A binder for this site had to reconcile two kinds of chemistry. The target, a nucleotidyltransferase from Cyanobacteriota, presented helices on which leucines, isoleucines and valines lay among charged side chains, many of them acidic. Covering the greasy surface risked stripping water from those charges without offering them a partner. Every structure and outcome here was computed, and none rests on a binding measurement.

Target sequence: MSSRTWKLRVRDILIAIESIRQRTSGLTYEAFSKNETLVDSILYKYVVIGEAARQIPEEIQKLAPDVPWRLMNDIRNVIAHEYFQVRLDIVWQGIHEELPLLVEPLQHLLESEAED

Starting nanobody (VHH): EVQLQASGGGLVQAGGSLRLSCAASGRLSRFRADAWFRQAPGKEREFVTAIAWRGGYTSYTDSVKGRFTISRDNAKNTVYLEMNSLKPEDTAVYYCATGQSFFGLSVDPENYYYYWGQGTQVTVSS

This is the structural model for those sequences.
């Protein structure tokens, strides 16, 4: 069965990253950390990223080896395990230092002619 | 592929200090995290500390907080463990490992660290 569903999943990741950027744009860490509803919505977007990544075939994941696929595949379990001990300063750093780095390799992956 | 070489172990008296080094070579991820684990005789290997290369976030197991410090030297591609106020229970083989950090959230150690050094012995005598 041939499918292009993995490209849809990559787009789902990119949309979630952009949503996180939009929701945190212009905020200070203090404003972010005191907004429980915002924090919860960001963590949900991370779950969406992890679920989408899990649906991308390993053969496709290997075409973007710089992307942390193994951790992304487990992101729901990571967040659930750490939810009550989540360090918001680290989440804030991840939003600004790590998430943007996913964009270029994922966009490049969408442009690939990899078998579906 | 990443290759890791740990060094700097030795014999030291309780209360003393040691500095461990872990030199990395090979292909380095932008999402790299480096960690130190240790294994005492007859015990399971346990997490000690980790550092994410992006953002500089660090994590420590409770028993070493305030005594151990992880750091990195980007120019040498090397991670260090400064161990102060050493105790006999710190006696172990210390392993460095590298893997991927995302948020620095996971410290469940062995599932997210893909490459391991050979270890260096630290012995703390009373």
């Amino acid at each position: 069965m041939s499918s292009r569903t993995w490209k849809l999943r990559v787009r789902d990741i990119l949309i979630a990253i952009e949503s996180i950027r939009q929701r945190t744009s212009g905020l200070t860490y203090e404003a972010f950390s005191k907004n429980e509803t915002l924090v919860d919505s960001i963590l949900y977007k991370y779950v969406v990223i992890g679920e989408a990544a899990r649906q991308i075939p390993e053969e496709i994941q290997k075409l973007a080896p710089d992307v942390p696929w193994r951790l992304m595949n487990d992101i729901r379990n990571v967040i659930a395990h750490e939810y009550f001990q989540v360090r918001l300063d680290i989440v804030w750093q991840g939003i600004h230092e790590e998430l943007p780095l996913l964009v270029e390799p994922l966009q490049h992956l969408l442009e690939s002619e990899a078998e579906d | 592929e990443v290759q890791l070489q740990a060094s700097g172990g030795g014999l030291v008296q309780a209360g003393g200090s040691l500095r461990l080094s872990c030199a990395a070579s090979g292909r380095l991820s932008r999402f790299r995290a480096d960690a130190w684990f240790r294994q005492a005789p007859g015990k399971e290997r346990e997490f000690v500390t980790a550092i994410a290369w992006r953002g500089g976030y660090t994590s420590y197991t409770d028993s070493v907080k305030g005594r151990f410090t992880i750091s990195r030297d980007n120019a040498k591609n090397t991670v260090y463990l400064e161990m102060n106020s050493l105790k006999p229970e710190d006696t172990a083989v210390y392993y460095c490992a590298t893997g991927q950090s995302f948020f620095g959230l996971s410290v469940d150690p062995e599932n997210y660290y893909y490459y391991w050094g050979q270890g260096t012995q630290v012995t703390v005598s009373s």

Numbering runs sequentially along each chain and follows no antibody scheme. The binder's CDR3 loop supplied most of the initial interface, supported by CDR1 and CDR2. Each variant was built on the best design so far, the incumbent, and compared with it.

## Variant 1: positions 31 and 101

Think of Phe31Leu/Ser101Tyr as a predicted downgrade to binding. In CDR1, Phe31 had rested on the target's Asp66, Pro68, Glu98, Leu101 and Leu102, while Ser101 in CDR3 only grazed the surface. Shrinking one and enlarging the other left no reliable pose, so the cause stayed unclear.

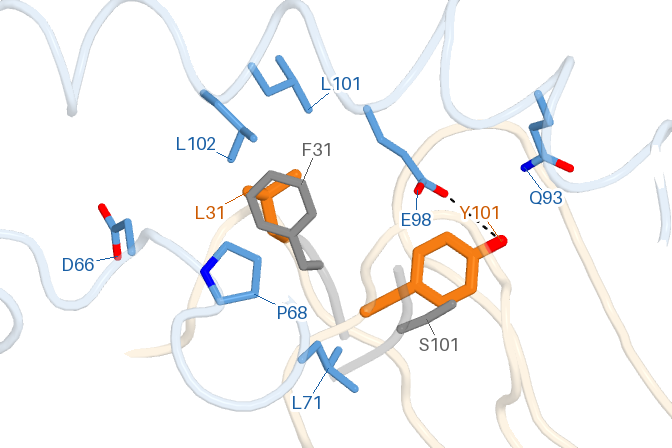
Phe31Leu/Ser101Tyr near the target's Pro68, Glu98 and Leu101, with old side chains gray, new ones orange and target residues blue. Here and below, any dashes link polar atoms that lie close in one sampled model; some don't hold up in repeat predictions, and the text doesn't count them.

## Variant 2: positions 102 and 112

As a variant of the incumbent, Phe102Tyr/Tyr112Ile was a weaker predicted binder, with an uncertain placement. In CDR3, Phe102 had nestled among the target's Pro68, Leu71, Ile75, Leu99 and Leu102, and Tyr112 had hydrogen-bonded to its Asp74. The pair added a hydroxyl in greasy surroundings and removed one beside a carboxylate. Either could have hurt.

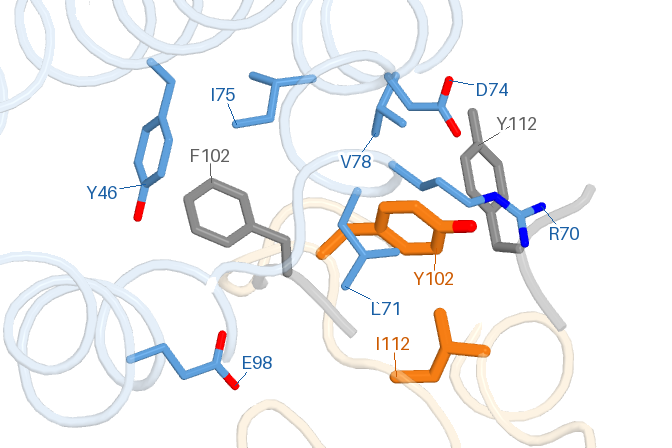
Phe102Tyr/Tyr112Ile with the target's Leu71, Asp74 and Ile75.

## Variant 3: positions 31, 54 and 101

Phe31Leu/Arg54Thr/Ser101Tyr made predicted binding stronger and became the incumbent. Leu31 kept Phe31's contacts except Asp66, which the binder's Ser29 now engaged, and Tyr101 leaned on the target's Glu98. Thr54 in CDR2 barely reached the target's Leu101, where Arg54 had packed and the binder's Arg30 now settled. Only Arg54Thr separated this from variant 1, so it made the difference in this background, perhaps by relieving crowding.

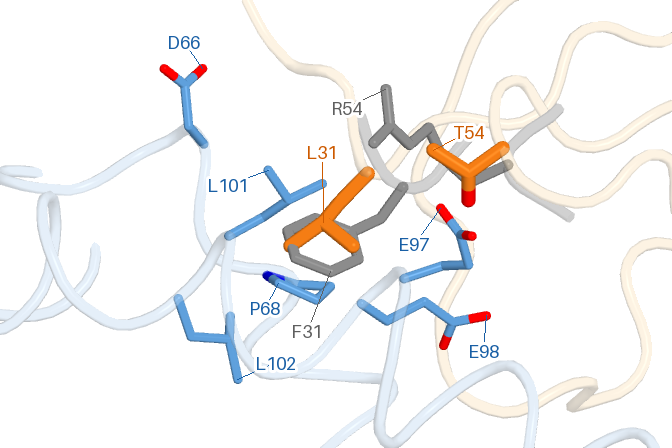
Phe31Leu and Arg54Thr with the target's Pro68, Glu98 and Leu101.

## Variant 4: positions 29, 102 and 103

Under Ser29Thr/Phe102Asp/Phe103Met, predicted affinity moved sharply downward, and no dependable pose emerged. Ser29 had hydrogen-bonded to the backbone of the target's Asp66, and Phe103 had touched its Tyr46, Ile75 and Val91. The likeliest culprit, though not isolated, was Asp102, which brought a negative charge to a mostly nonpolar pocket beside the target's Glu98.

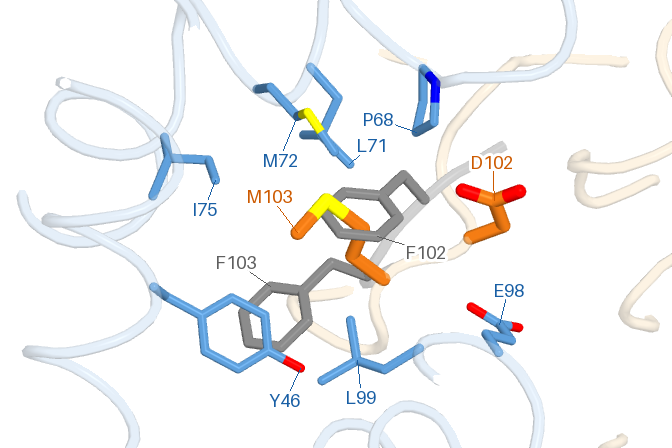
Phe102Asp and Phe103Met with the target's Tyr46, Leu71, Ile75 and Glu98.

## Variant 5: positions 30 and 104

The Arg30Ser/Gly104Lys variant was predicted to lose much of its affinity and could not be placed confidently. Serine probably lacked Arg30's reach to the target's Leu101. Gly104 had skimmed the target's Ile90, where lysine might have crowded the surface or restricted CDR3's backbone.

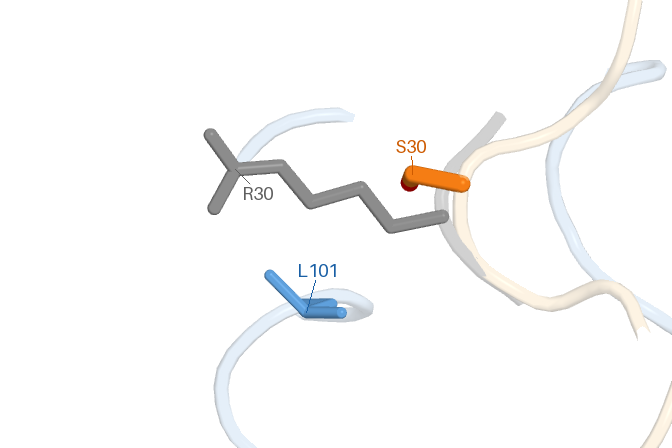
Arg30Ser beside the target's Leu101.

## Variant 6: position 31

Here Leu31Lys lowered predicted binding severely, leaving no trustworthy pose. Leu31 had covered the target's Pro68, Glu98, Leu101 and Leu102. Although the glutamate might have seemed to invite lysine, burying a charge among the nonpolar neighbors probably cost more than any pairing repaid.

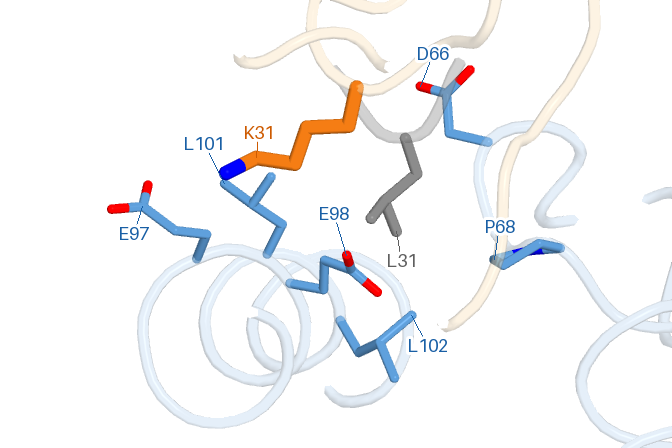
Leu31Lys, laid onto the earlier design's pose, with the target's Pro68, Glu98, Leu101 and Leu102.

## Variant 7: position 102

Think of Phe102Thr as a downgrade to modelled binding, with the pose unresolved. The incumbent's ring spanned the target's pocket from Leu71 and Met72 to Leu99 and Leu102. Small, partly polar threonine presumably could not fill that space.

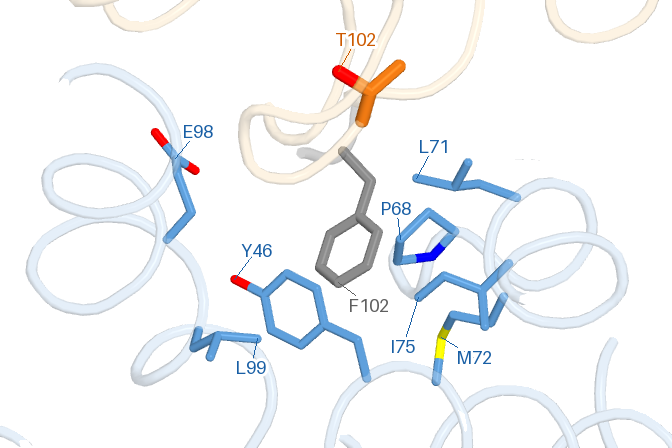
Phe102Thr with the target's Leu71, Met72, Ile75 and Leu99.

## Variant 8: position 102

As a variant of the incumbent, Phe102Ile was a far weaker predicted binder, also without a settled pose. Isoleucine is thoroughly hydrophobic, so greasiness alone was insufficient. The pocket apparently needed the reach and flat shape of a ring, which a side chain branching near the backbone lacks.

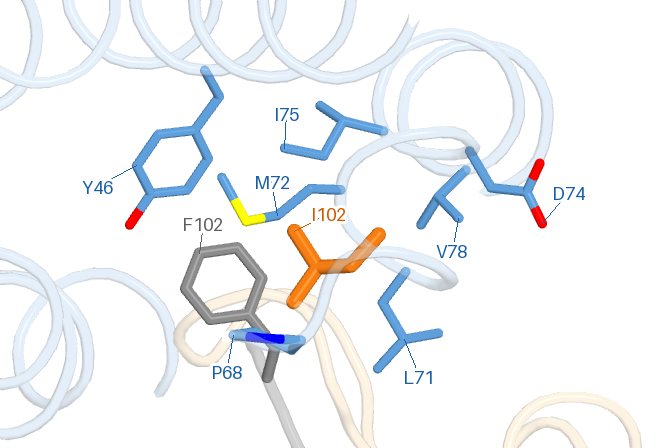
Phe102Ile with the target's Pro68, Leu71, Met72 and Ile75.

## Variant 9: position 103

Phe103Leu made computed binding stronger and was carried forward. Leucine still met the target's Tyr46 and Ile75 and kept the backbone hydrogen bond to Glu98, but let go of Val91. Losing a contact hardly explained a gain; the smaller side chain may simply have fitted more easily.

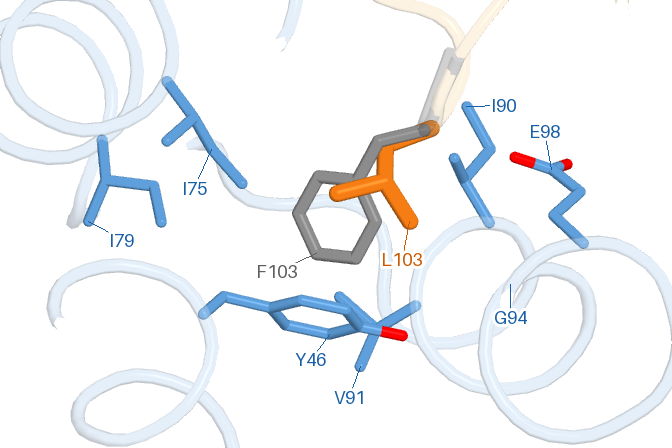
Phe103Leu with the target's Tyr46, Ile75, Val91 and Glu98.

## Variant 10: positions 30 and 57

Under Arg30Val/Tyr57Trp, predicted affinity moved downward. Val30 still touched the target's Leu101, and Trp57 in CDR2 still lay on its Ile90, so the contacts offered no explanation. Removing a positive charge near an acidic surface was one possible cost.

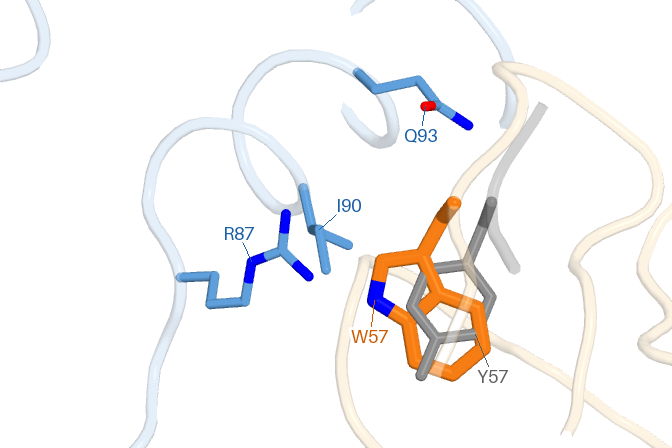
Tyr57Trp with the target's Arg87, Ile90 and Gln93.

## Variant 11: positions 54, 101 and 102

The Thr54Val/Tyr101Trp/Phe102Tyr variant was expected to lose a great deal of affinity, and its pose was unreliable. Valine removed a hydroxyl near the target's Gln93 and Glu97, and tryptophan added bulk beside its Glu98. Tyr102 had now appeared in two losing variants, suggesting that the pocket disliked its hydroxyl, though it was never tested alone.

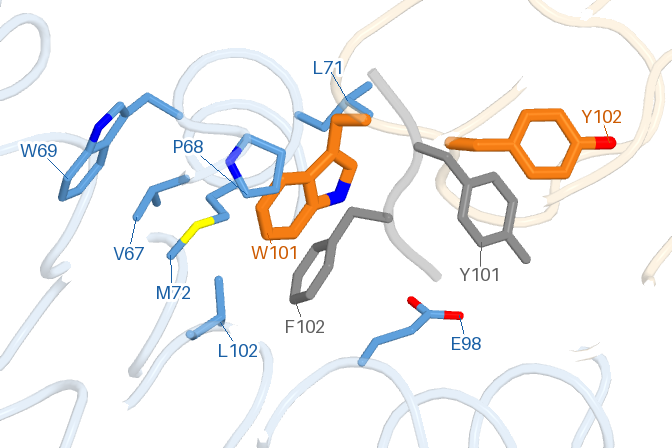
Tyr101Trp and Phe102Tyr, laid onto the earlier design's pose, with the target's Pro68, Met72, Glu98 and Leu102.

## Variant 12: positions 104 and 105

Here Gly104Leu/Leu105Met lowered predicted binding steeply, with no convincing pose. Leu105 had packed against the target's Leu71 and Val78, and flexible methionine might have sat less snugly. As in variant 5, a large loss accompanied replacement of Gly104, hinting that the loop needed glycine's small size or backbone freedom.

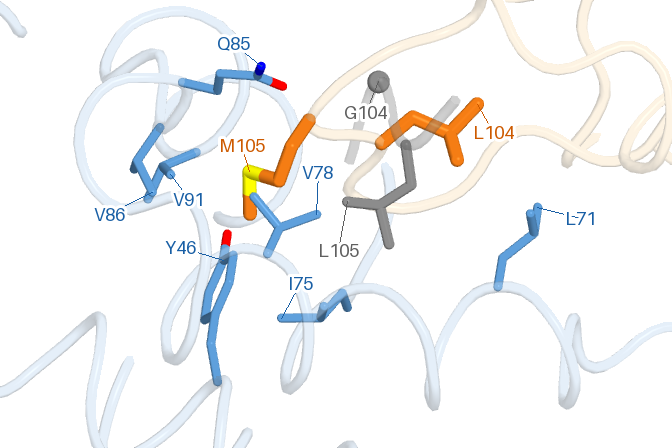
Gly104Leu/Leu105Met with the target's Leu71, Ile75, Val78 and Val91.

## Variant 13: positions 55 and 103

Think of Gly55His/Leu103Trp as a predicted downgrade to binding. In CDR2, His55 traded glycine's backbone hydrogen bond to the target's Glu97 for packing on Gln93 and Glu97 and a bond to Glu98. Trp103 reached the target's Ile49 and Leu99 but left Ile75. Excess bulk at 103 would fit leucine's earlier advantage over phenylalanine, but histidine could also have been responsible.

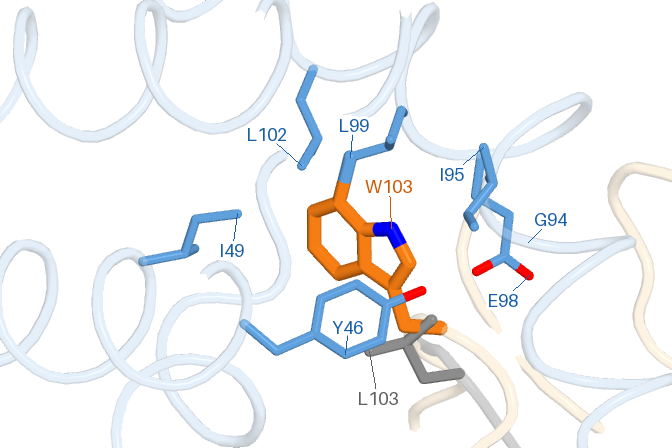
Leu103Trp with the target's Tyr46, Ile49, Glu98 and Leu99.

## Variant 14: positions 57 and 111

As a variant of the incumbent, Tyr57Ser/Asn111Asp was predicted to bind about equally well and was not adopted. Ser57 gave up the packing on the target's Ile90. Asp111 in CDR3 kept its backbone hydrogen bond to the target's Arg70 and added a salt bridge with it. The effects may have cancelled, or both been small.

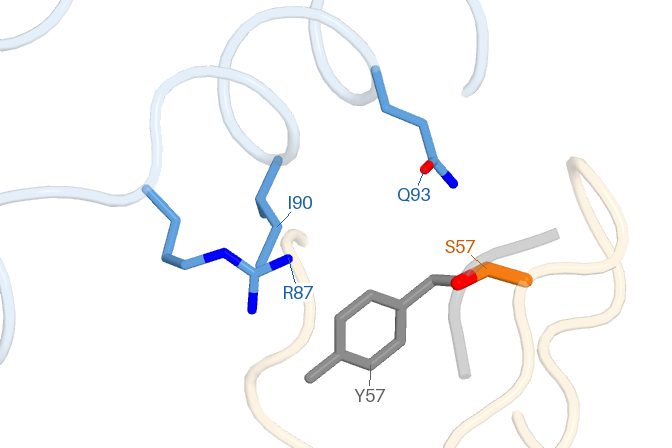
Tyr57Ser with the target's Arg87, Ile90 and Gln93.

## Variant 15: positions 29 and 55

Ser29Phe/Gly55Thr made predicted binding stronger and took over as incumbent. Both positions lost hydrogen bonds: Phe29 merely brushed the target's Pro65 and Asp66, while Thr55 packed on its Gln93 and Glu97. Meanwhile the binder's Arg30 left the target's Leu101 for a salt bridge with Glu104, and the binder's Gln100 bonded to the backbone of the target's Pro65. The benefit may therefore have been partly indirect.

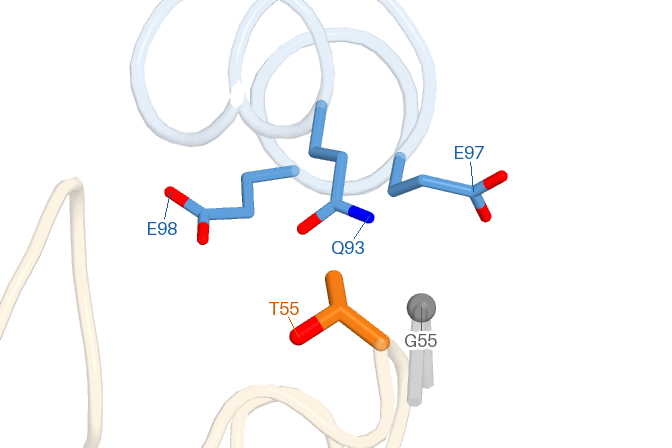
Gly55Thr with the target's Gln93, Glu97 and Glu98.

## Variant 16: positions 56 and 109

Under Gly56Ser/Pro109Asp, modelled affinity moved upward, and both replacements were kept. Where Gly56 had made no lasting contact, Ser56 hydrogen-bonded to the target's Gln93 through backbone and side chain. That was the visible gain, although position 109, which made no steady contact before or after, could have influenced CDR3's shape.

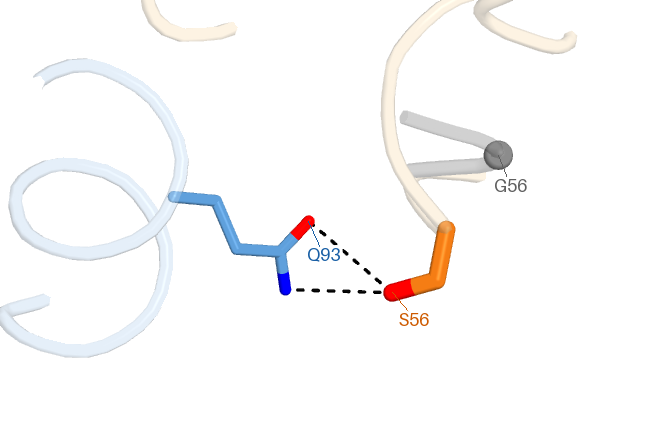
Gly56Ser beside the target's Gln93.

## Variant 17: positions 52 and 106

The Ala52Gly/Ser106Tyr variant was predicted to keep roughly the incumbent's affinity and was set aside. Tyr106 packed on the target's Asp74, which serine had only grazed. Position 52 stayed clear of the target, yet the binder's Thr55 and Ser56 loosened their hold on Gln93, possibly offsetting the new contact.

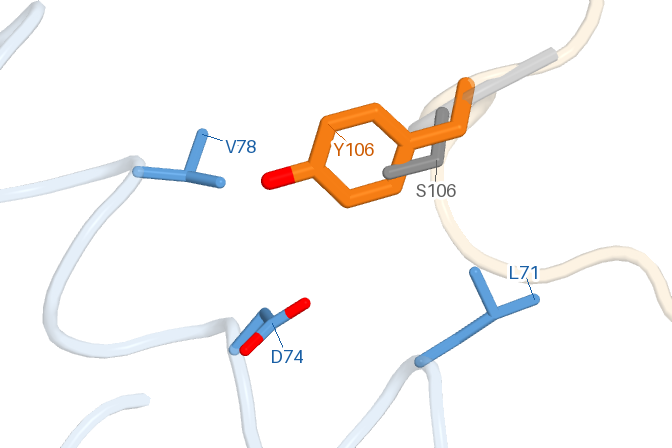
Ser106Tyr with the target's Leu71, Asp74 and Val78.

## What the target asked of a binder

The best design was variant 16, which carried Ser29Phe/Phe31Leu/Arg54Thr/Gly55Thr/Gly56Ser/Ser101Tyr/Phe103Leu/Pro109Asp. It was predicted to bind far better than the start, through a confidently modelled interface.

Final sequence: EVQLQASGGGLVQAGGSLRLSCAASGRLFRLRADAWFRQAPGKEREFVTAIAWTTSYTSYTDSVKGRFTISRDNAKNTVYLEMNSLKPEDTAVYYCATGQYFLGLSVDDENYYYYWGQGTQVTVSS

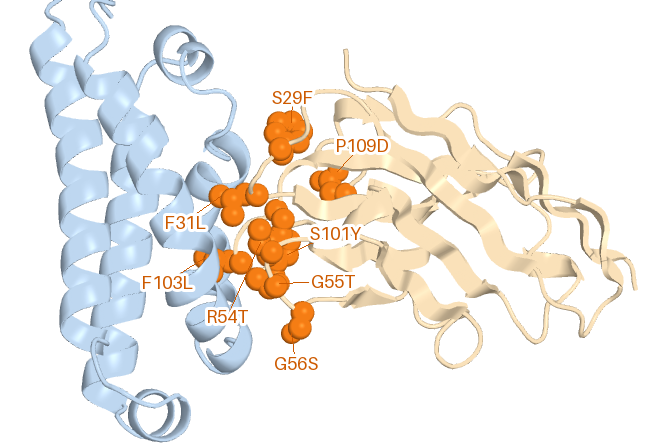
The final complex, with the target pale blue, the binder pale orange and side chains differing from the start as orange spheres.

The predictions favored a hydrophobic center built around the binder's Phe102, whose ring filled the target's pocket between Leu71, Ile75, Leu99 and Leu102. Leucines flanked it: Leu31 on the target's Pro68 and Leu101, Leu103 on its Tyr46, and Leu105 on its Val78. The binder's Tyr57 and Tyr101 added packing on the target's Ile90 and Glu98.

At the rim, the favored design gave polar groups partners. The binder's Arg27 and Arg30 paired with the target's Asp66 and Glu104, Ser56 with Gln93, and Tyr112 with Asp74, while Gln100 bonded to the target's backbone from Pro65 to Val67. Compact threonines suited positions 54 and 55.

The predictions argued most clearly against lysine at 31 and smaller, branched side chains at 102. More tentatively, because these replacements came with others, they discouraged a hydroxyl or charge at 102, tryptophan at 103, and giving up Arg30 or Gly104.